The target is the enamine deaminase RidA from Actinomycetota, a member of the YjgF/YER057c/UK114 family that clears reactive enamine intermediates.

Target sequence: MSRESVDAPGCGHATPIPAASRIGPLLASSVVAPYDVGTREVPADAGEQVANVFRRAGLILAAADAGWADVLRITFFTTGPATRDAIDRVWTEHFPDPESRPARHTQLVTLPAGMEVQCEFLAVLPA

Starting minibinder, 65 residues: GMSAREELEELLERLPKYRRRVEALIAVGDISEEIYAALLREKVKDPEDAEALIEGLRRYFEEQR

This is the structural model for those sequences.
């Protein structure tokens, strides 16, 4: 199996990295930033930033012919604990079945100015 | 007549290989037509199928308002 770059409209990076990379059934995203889709503008509201991270992750999944059911793990990177409630709300909307949720980890980190959240995800696609 | 949701489902029954991609786009929710149209035009081989899926999604999202 060869490695393929996955790109999605409105989810490009300024650096030479794809939105995600795929080898066979394995899909790994690059950083998913909280930009308004199709822009490089970061909203001030942390809840809107969380919504943007999920929107952009969803577009990357669509570009890879994948869905939320294929997501195995999401790692969130936050600047403080205040965004967790916003993450939990959007998380339970996407993964309402407590017996069928991705693995999750949240790390407290330093992010570019204005950003309070980023994520990355791993998905396993059907054959 | 048939609702936009029902029309989209009938279309996906004829184009089953795009069902996952369309469902993923629906799950994004707040997405502009420009973005999902660009994605579908890039990923769907047959241009007529791409335009049918774009129109089906457009009607679907309009009905959700």
């Amino acid at each position: 199996m060869s490695r393929e770059s996955v790109d999605a409209p409105g989810c490009g990076h300024a650096t030479p990295i794809p939105a995600a990379s795929r080898i066979g059934p394995l899909l790994a995203s690059s950083v998913v930033a909280p930009y308004d889709v199709g822009t490089r503008e970061v909203p001030a509201d942390a809840g809107e930033q969380v919504a943007n991270v999920f929107r952009r992750a969803g577009l990357i999944l669509a570009a890879a012919d994948a869905g939320w059911a294929d997501v195995l793990r999401i790692t969130f990177f936050t600047t403080g604990p205040a965004t967790r409630d916003a993450i939990d709300r959007v998380w339970t909307e996407h993964f309402p079945d407590p017996e069928s949720r991705p693995a999750r980890h949240t790390q407290l980190v330093t992010l570019p100015a204005g950003m309070e959240v980023q994520c990355e995800f791993l998905a396993v696609l059907p054959a | 007549g048939m609702s936009a949701r029902e029309e989209l489902e009938e279309l996906l029954e004829r184009l089953p290989k795009y069902r996952r991609r369309v469902e993923a786009l629906i799950a994004v929710g707040d997405i502009s037509e420009e973005i999902y149209a660009a994605l579908l035009r890039e990923k769907v081989k047959d241009p007529e199928d791409a335009e049918a899926l774009i129109e089906g999604l457009r009607r679907y999202f309009e009905e959700q308002r």

The site centres on a target helix bearing R55, G58, L59, A62 and A63. This mostly nonpolar surface is bordered by the target's P9 and V37 and its acidic D65 and D70. The binder covers it with helices 2 and 3 and the loop between them.

All structures and binding effects here are inferred by computation rather than measured. Each mutant is made from the best design so far and compared with it. Residues belong to the binder unless identified as the target's.

## Mutant 1: L39I

Problem: What happens to binding if L39I is introduced in helix 3?

Solution: Predicted binding decreases sharply. L39 rests against target P9, A62 and A63, whereas the mutant has no reliable placement. Isoleucine branches closer to the backbone and may fit poorly in this particular design. The edit is dropped.

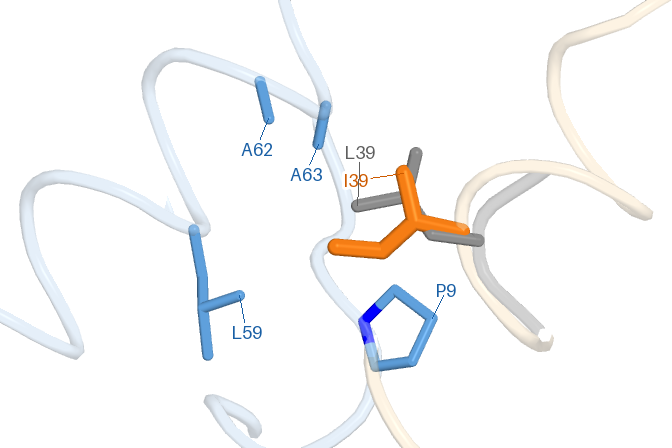
L39I near target P9, L59, A62 and A63, with the old side chain gray, the new one orange and target residues blue. The close-ups each come from a single predicted structure, whose polar contacts are dashed; the description keeps to bonds found in a majority of the models.

## Mutant 2: I31L

Problem: In which direction does the loop edit I31L push binding?

Solution: Downward, by prediction, so I31 stays. Both side chains touch target L59, but neighbouring D30 stops packing against target R55. The altered shape may disturb how the loop sits.

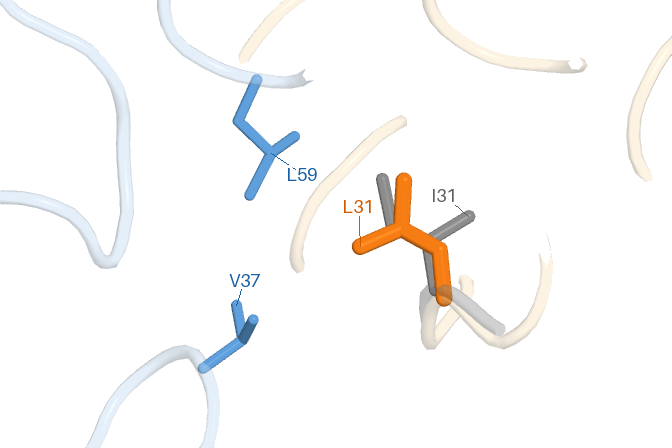
I31L beside target V37 and L59.

## Mutant 3: I35Q and K43F

Problem: Do I35Q and K43F, both in helix 3, undermine what the best design so far does well?

Solution: Yes, they weaken modelled binding and are discarded. I35 lies against target V37 and L59, while polar Q35 only grazes target V37 and T39. F43 keeps lysine's contact with target A63 and adds target P9 and L59. The binder shifts, rearranging the contacts of helix 2, and neither edit can be blamed alone.

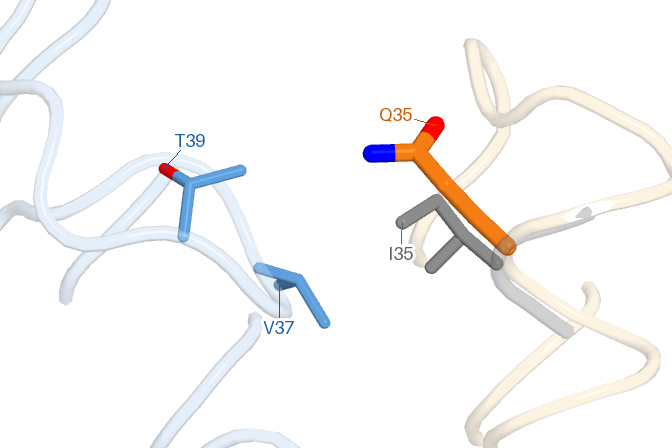
I35Q near target V37 and T39, with the old binder laid onto the new pose.

## Mutant 4: L25E

Problem: Will the target be bound less tightly after L25E in helix 2?

Solution: Yes, much less tightly in the prediction. L25 covers target A62, and the mutant finds no convincing way to dock. Burying a charge against alanine's methyl group is probably costly, so leucine remains.

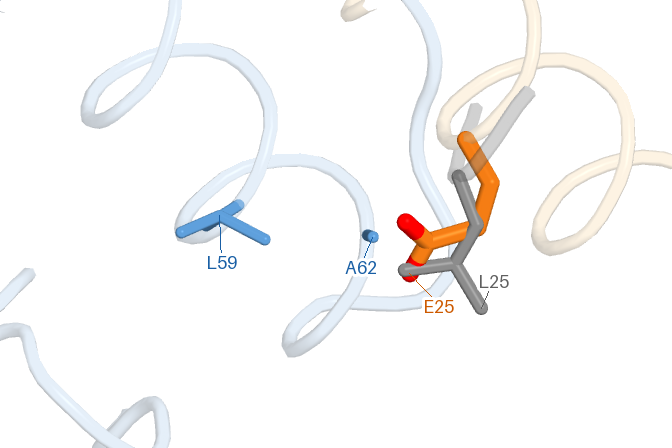
L25E beside target L59 and A62.

## Mutant 5: Y18H and A27M

Problem: After Y18H and A27M in helix 2, does binding go down?

Solution: No, predicted binding goes up, and both edits carry forward. A27 hardly reaches target W68 and H94, but the longer, flexible methionine nestles against both rings. Neither residue at 18 makes a lasting target contact. Elsewhere, R21 gains a salt bridge to target D65 and K43 a hydrogen bond to target D7, while D30 loses its salt bridge to target R55. Methionine's packing is a plausible cause, though neither edit is tested alone.

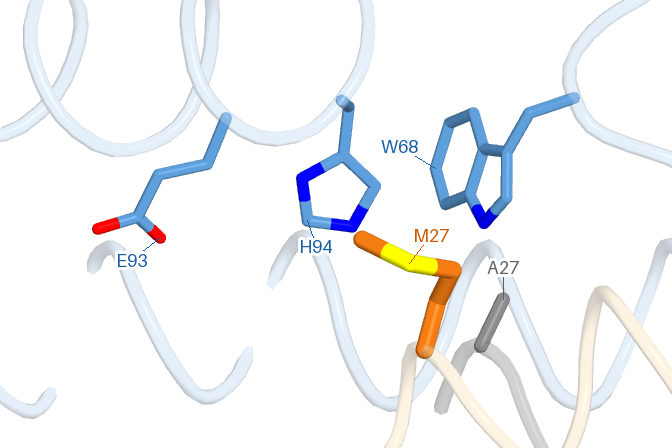
A27M with target W68, E93 and H94.

## Mutant 6: R20Q

Problem: Suppose helix 2 receives R20Q. What happens to binding?

Solution: Computed binding decreases, so R20 is retained. Arginine forms a salt bridge with target D70 and leans on target P126. Shorter, neutral glutamine trades both for contact with target A66, suggesting that reach and charge matter here.

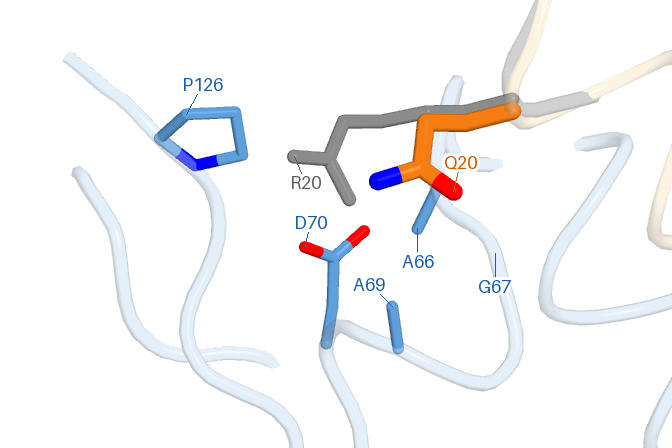
R20Q with target A66, D70 and P126.

## Mutant 7: I35V

Problem: Which way does I35V in helix 3 move binding?

Solution: Steeply downward in the model, and I35 stays. Both residues touch target V37 and L59, so the contacts do not explain the loss. Valine, one carbon smaller, may fill the space less snugly.

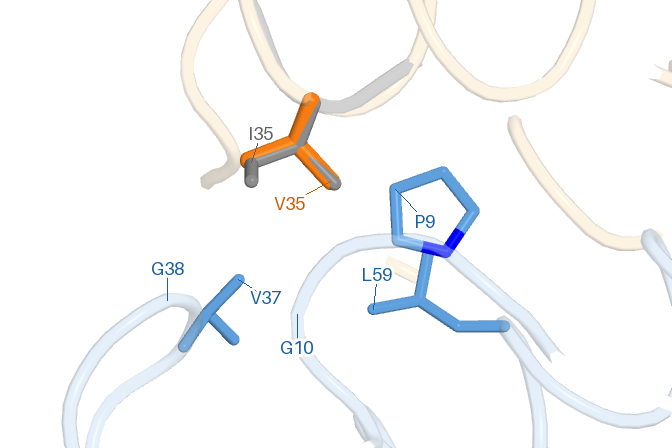
I35V among target P9, V37, G38 and L59.

## Mutant 8: R21E

Problem: Does R21E in helix 2 undermine the binder's hold?

Solution: Yes, it is predicted to undermine it severely and is rejected. R21 packs against target A62 and D65, hydrogen bonding to the former's backbone and forming a salt bridge with the latter. The mutant cannot be placed with confidence, plausibly because target D65 repels glutamate.

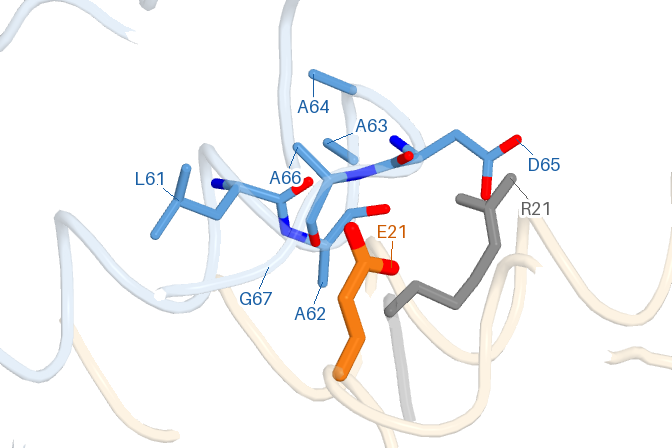
R21E near target A62 and D65, with the mutant laid onto the earlier design's pose.

## Mutant 9: R21A

Problem: Will the target be held less tightly with R21A at the same position?

Solution: No, about equally tightly by prediction, and the design keeps R21. Alanine gives up arginine's polar bonds but still touches target A62 and D65. R20 loses contact with target P126, and K43 its bond to target D7. However, H18 gains a hydrogen bond to target D65, which may compensate.

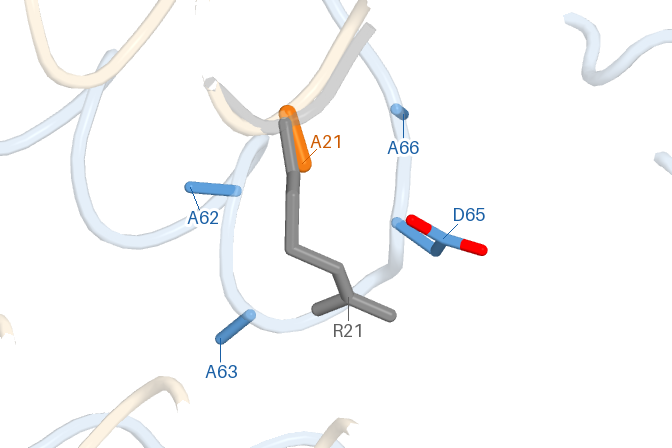
R21A beside target A62 and D65.

## Mutant 10: L39I

Problem: If L39I is made in helix 3 of the best design so far, does binding fall?

Solution: No, modelled binding rises, and I39 is adopted. Here leucine touches target L59, A62 and A63, while isoleucine settles against target P9 and L59. Only H18 and M27 distinguish this design from mutant 1, so they may seat the binder in a way that suits isoleucine. An edit's effect can depend on the rest of the sequence.

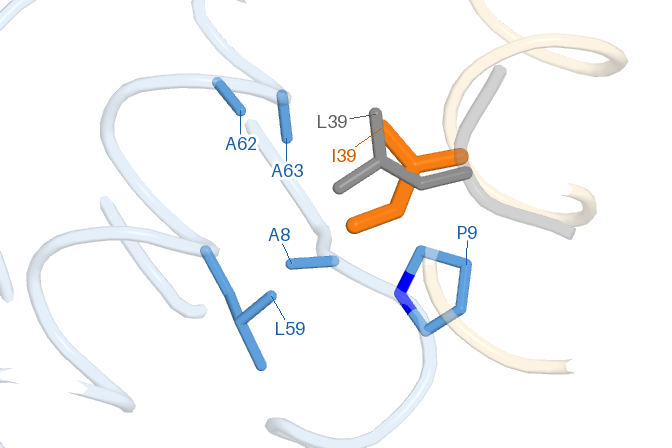
L39I among target P9, L59, A62 and A63.

## Mutant 11: A38Y and E42W

Problem: What becomes of binding when helix 3 takes A38Y and E42W?

Solution: It is expected to decrease greatly, and both edits are dropped. Y38 touches target P9 as alanine does, while W42 lacks even glutamate's glancing contact with that proline. I35 also loses target V37, and I39 loses target L59. Together, the bulky rings may disturb the helix's seating.

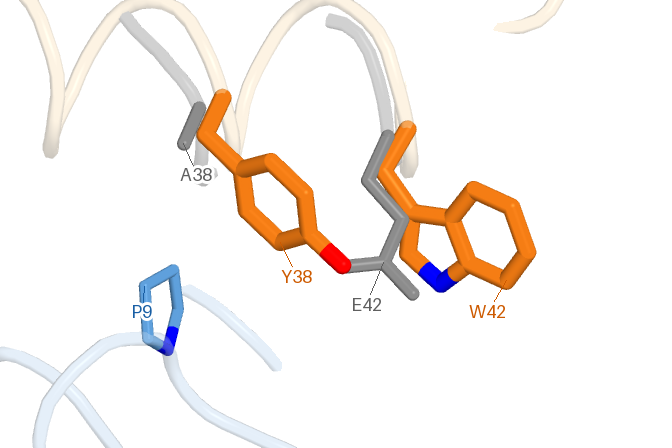
A38Y and E42W near target P9.

## Mutant 12: R21N

Problem: In which direction does R21N in helix 2 push binding?

Solution: Downward, as computed, so R21 stays. Asparagine keeps the packing and the hydrogen bond to target A62, but its link to target D65 is a hydrogen bond instead of a salt bridge. K43 now pairs with that aspartate. Since alanine is tolerated without the salt bridge, these contacts do not explain the decline.

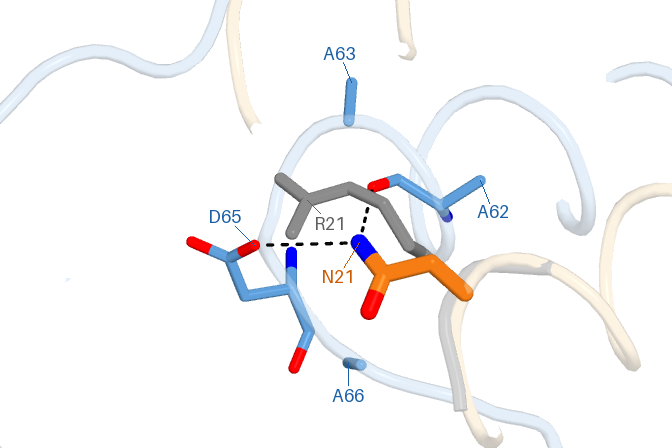
R21N beside target A62 and D65.

## Mutant 13: K17R

Problem: Does K17R in helix 2 undercut the best design so far?

Solution: No, it improves predicted binding and carries forward. Lysine and arginine are both positive, and both merely brush target D65, so the contacts offer no clear reason for the gain.

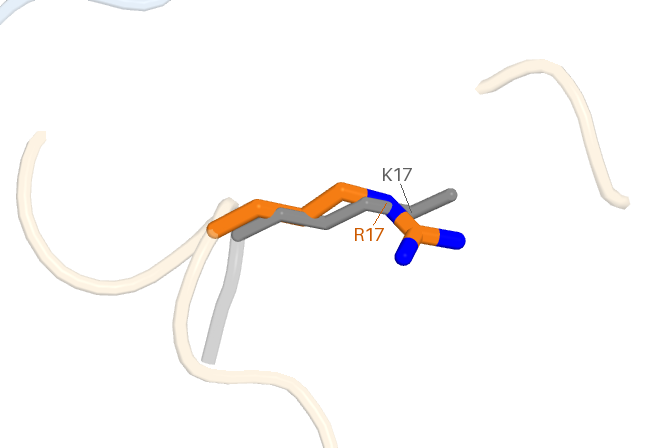
K17R, with no target residue close enough to be drawn.

## Mutant 14: A24N

Problem: Will binding be looser after A24N in helix 2?

Solution: Yes, far looser in the model, and A24 remains. Alanine lightly touches target G58, L61, A62, A66, G67 and W68, whereas the mutant has no dependable bound arrangement. This enclosed spot probably lacks room for a larger, polar amide.

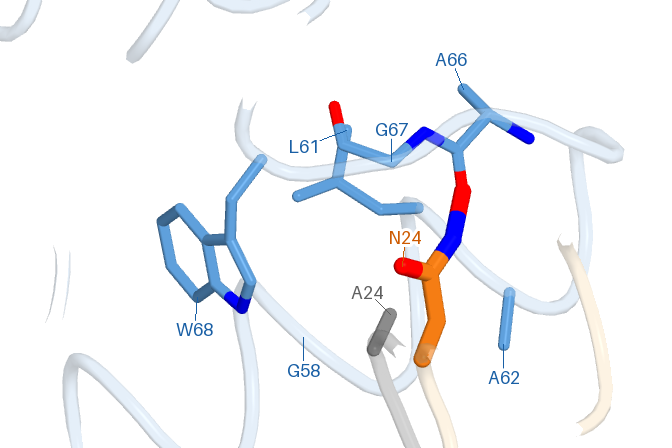
A24N among target G58, L61, A62 and W68.

## Mutant 15: K43E

Problem: After K43E in helix 3, does binding go down?

Solution: Yes, predicted binding drops a long way, so K43 stays. Contact with target A63 survives, but the hydrogen bond to the backbone of target D7 disappears, as does the contact of I35 with target V37. Glutamate cannot donate that bond and may be repelled by the aspartate.

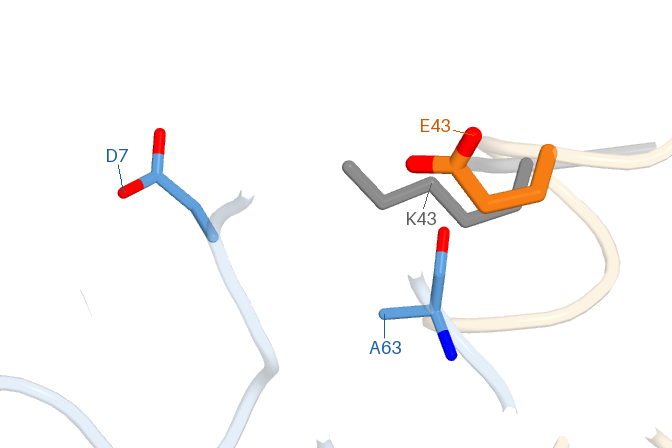
K43E with target D7 and A63.

## Mutant 16: I39A

Problem: What happens to binding with I39A in helix 3?

Solution: Computed binding decreases sharply, and I39 is kept. Isoleucine spans target P9, L59 and A63, while the mutant fails to dock convincingly. A lone methyl group probably leaves a gap in this nonpolar patch.

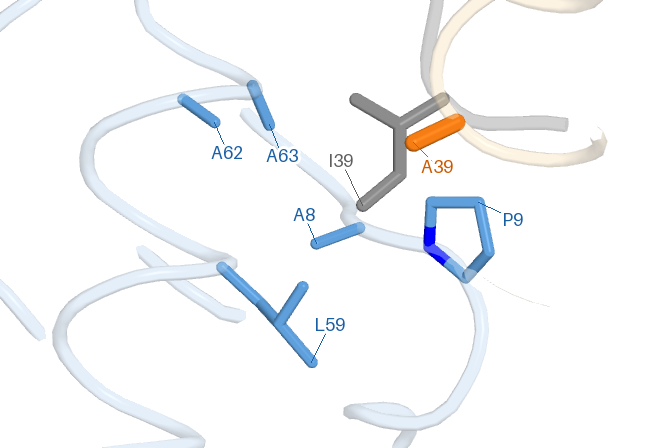
I39A among target P9, L59 and A63.

## Mutant 17: R17K and E42K

Problem: Which way do R17K in helix 2 and E42K in helix 3 send binding?

Solution: Far downward by prediction, so neither is kept. E42 only skims target P9, whereas K42 packs against target D7 and forms a salt bridge with it. Position 17 still just grazes target D65. The contacts leave the loss unexplained, and although undoing K17R may contribute, the two effects are not separated.

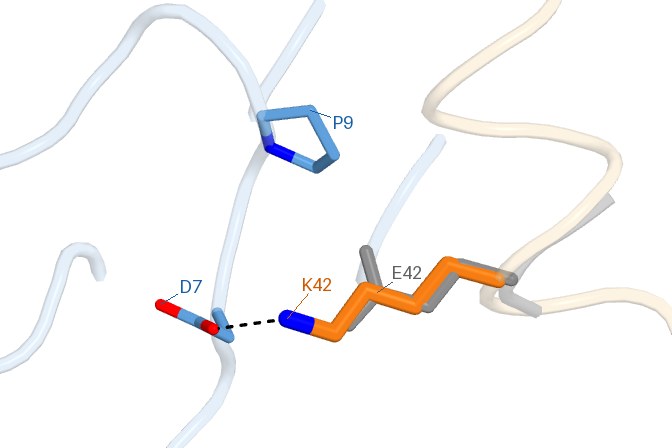
E42K near target D7 and P9.

## Mutant 18: R21D

Problem: Does R21D in helix 2 undermine the existing interface?

Solution: Yes, modelled binding suffers badly, and the edit is rejected. R21 engages target A62, D65 and the backbone of target A66, while the mutant has no trustworthy placement. As with glutamate, repulsion from target D65 is a likely cause.

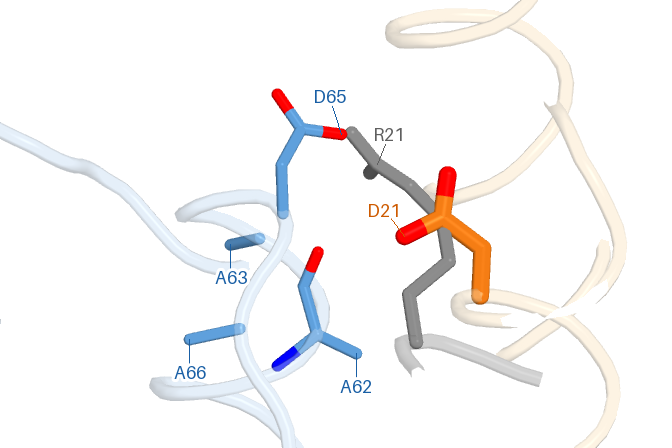
R21D near target A62, D65 and A66.

## Mutant 19: I31V

Problem: Will the target be bound less tightly after the loop edit I31V?

Solution: No, more tightly in the prediction, and V31 is adopted. Both side chains rest on target V37, and I35 loses its contact with that residue. The smaller valine may suit the loop better, but the contacts do not account for the gain.

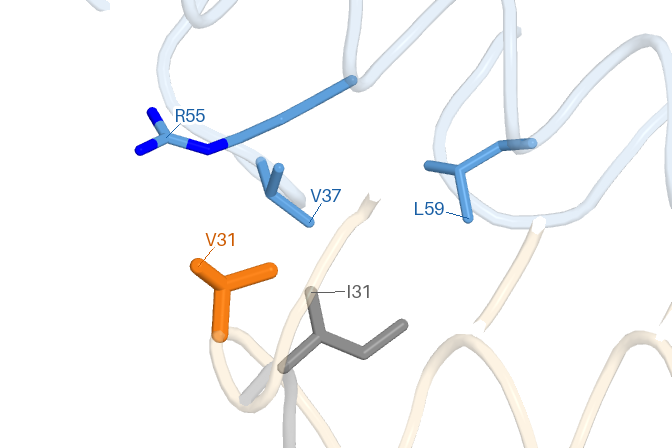
I31V with target V37, R55 and L59.

## The resulting design

The overall best is mutant 19, which carries K17R, Y18H, A27M, I31V and L39I and is predicted to bind far better than the starting design.

Final sequence: GMSAREELEELLERLPRHRRRVEALIMVGDVSEEIYAAILREKVKDPEDAEALIEGLRRYFEEQR

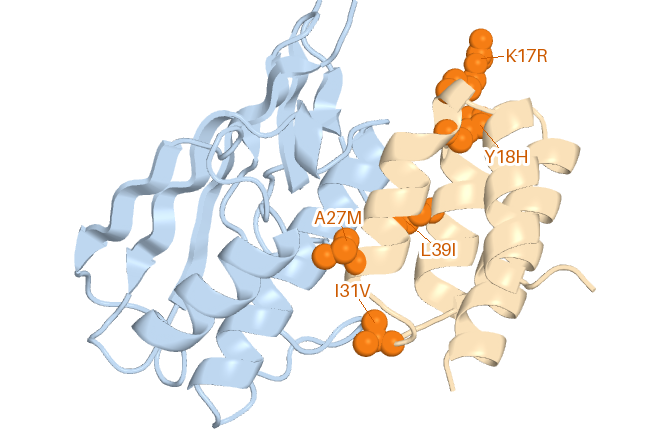
The whole final complex, with the target pale blue, the binder pale orange and side chains that differ from the start as orange spheres.

## What this target wants

The predictions favor a nonpolar centre, with L25, V28, I35 and I39 covering the target surface around L59, A62 and P9. Shape matters: the preferred residues among those tried are alanine at 24, valine at 31 and isoleucine at 35. Isoleucine beats leucine at 39 only after the arrival of H18 and M27, the latter extending the packing to target W68 and H94.

At the acidic rim, the predictions favor long, positive side chains. R20 pairs with target D70, R21 pairs with target D65, and K43 bonds to the backbone of target D7. Alanine does about as well at 21 in the one design tested, and arginine is preferred to lysine at 17 for unclear reasons.

They disfavor negative charge at 21, 25 or 43, an amide at 20, 21 or 24, smaller side chains at 35 or 39, and paired aromatic rings at 38 and 42.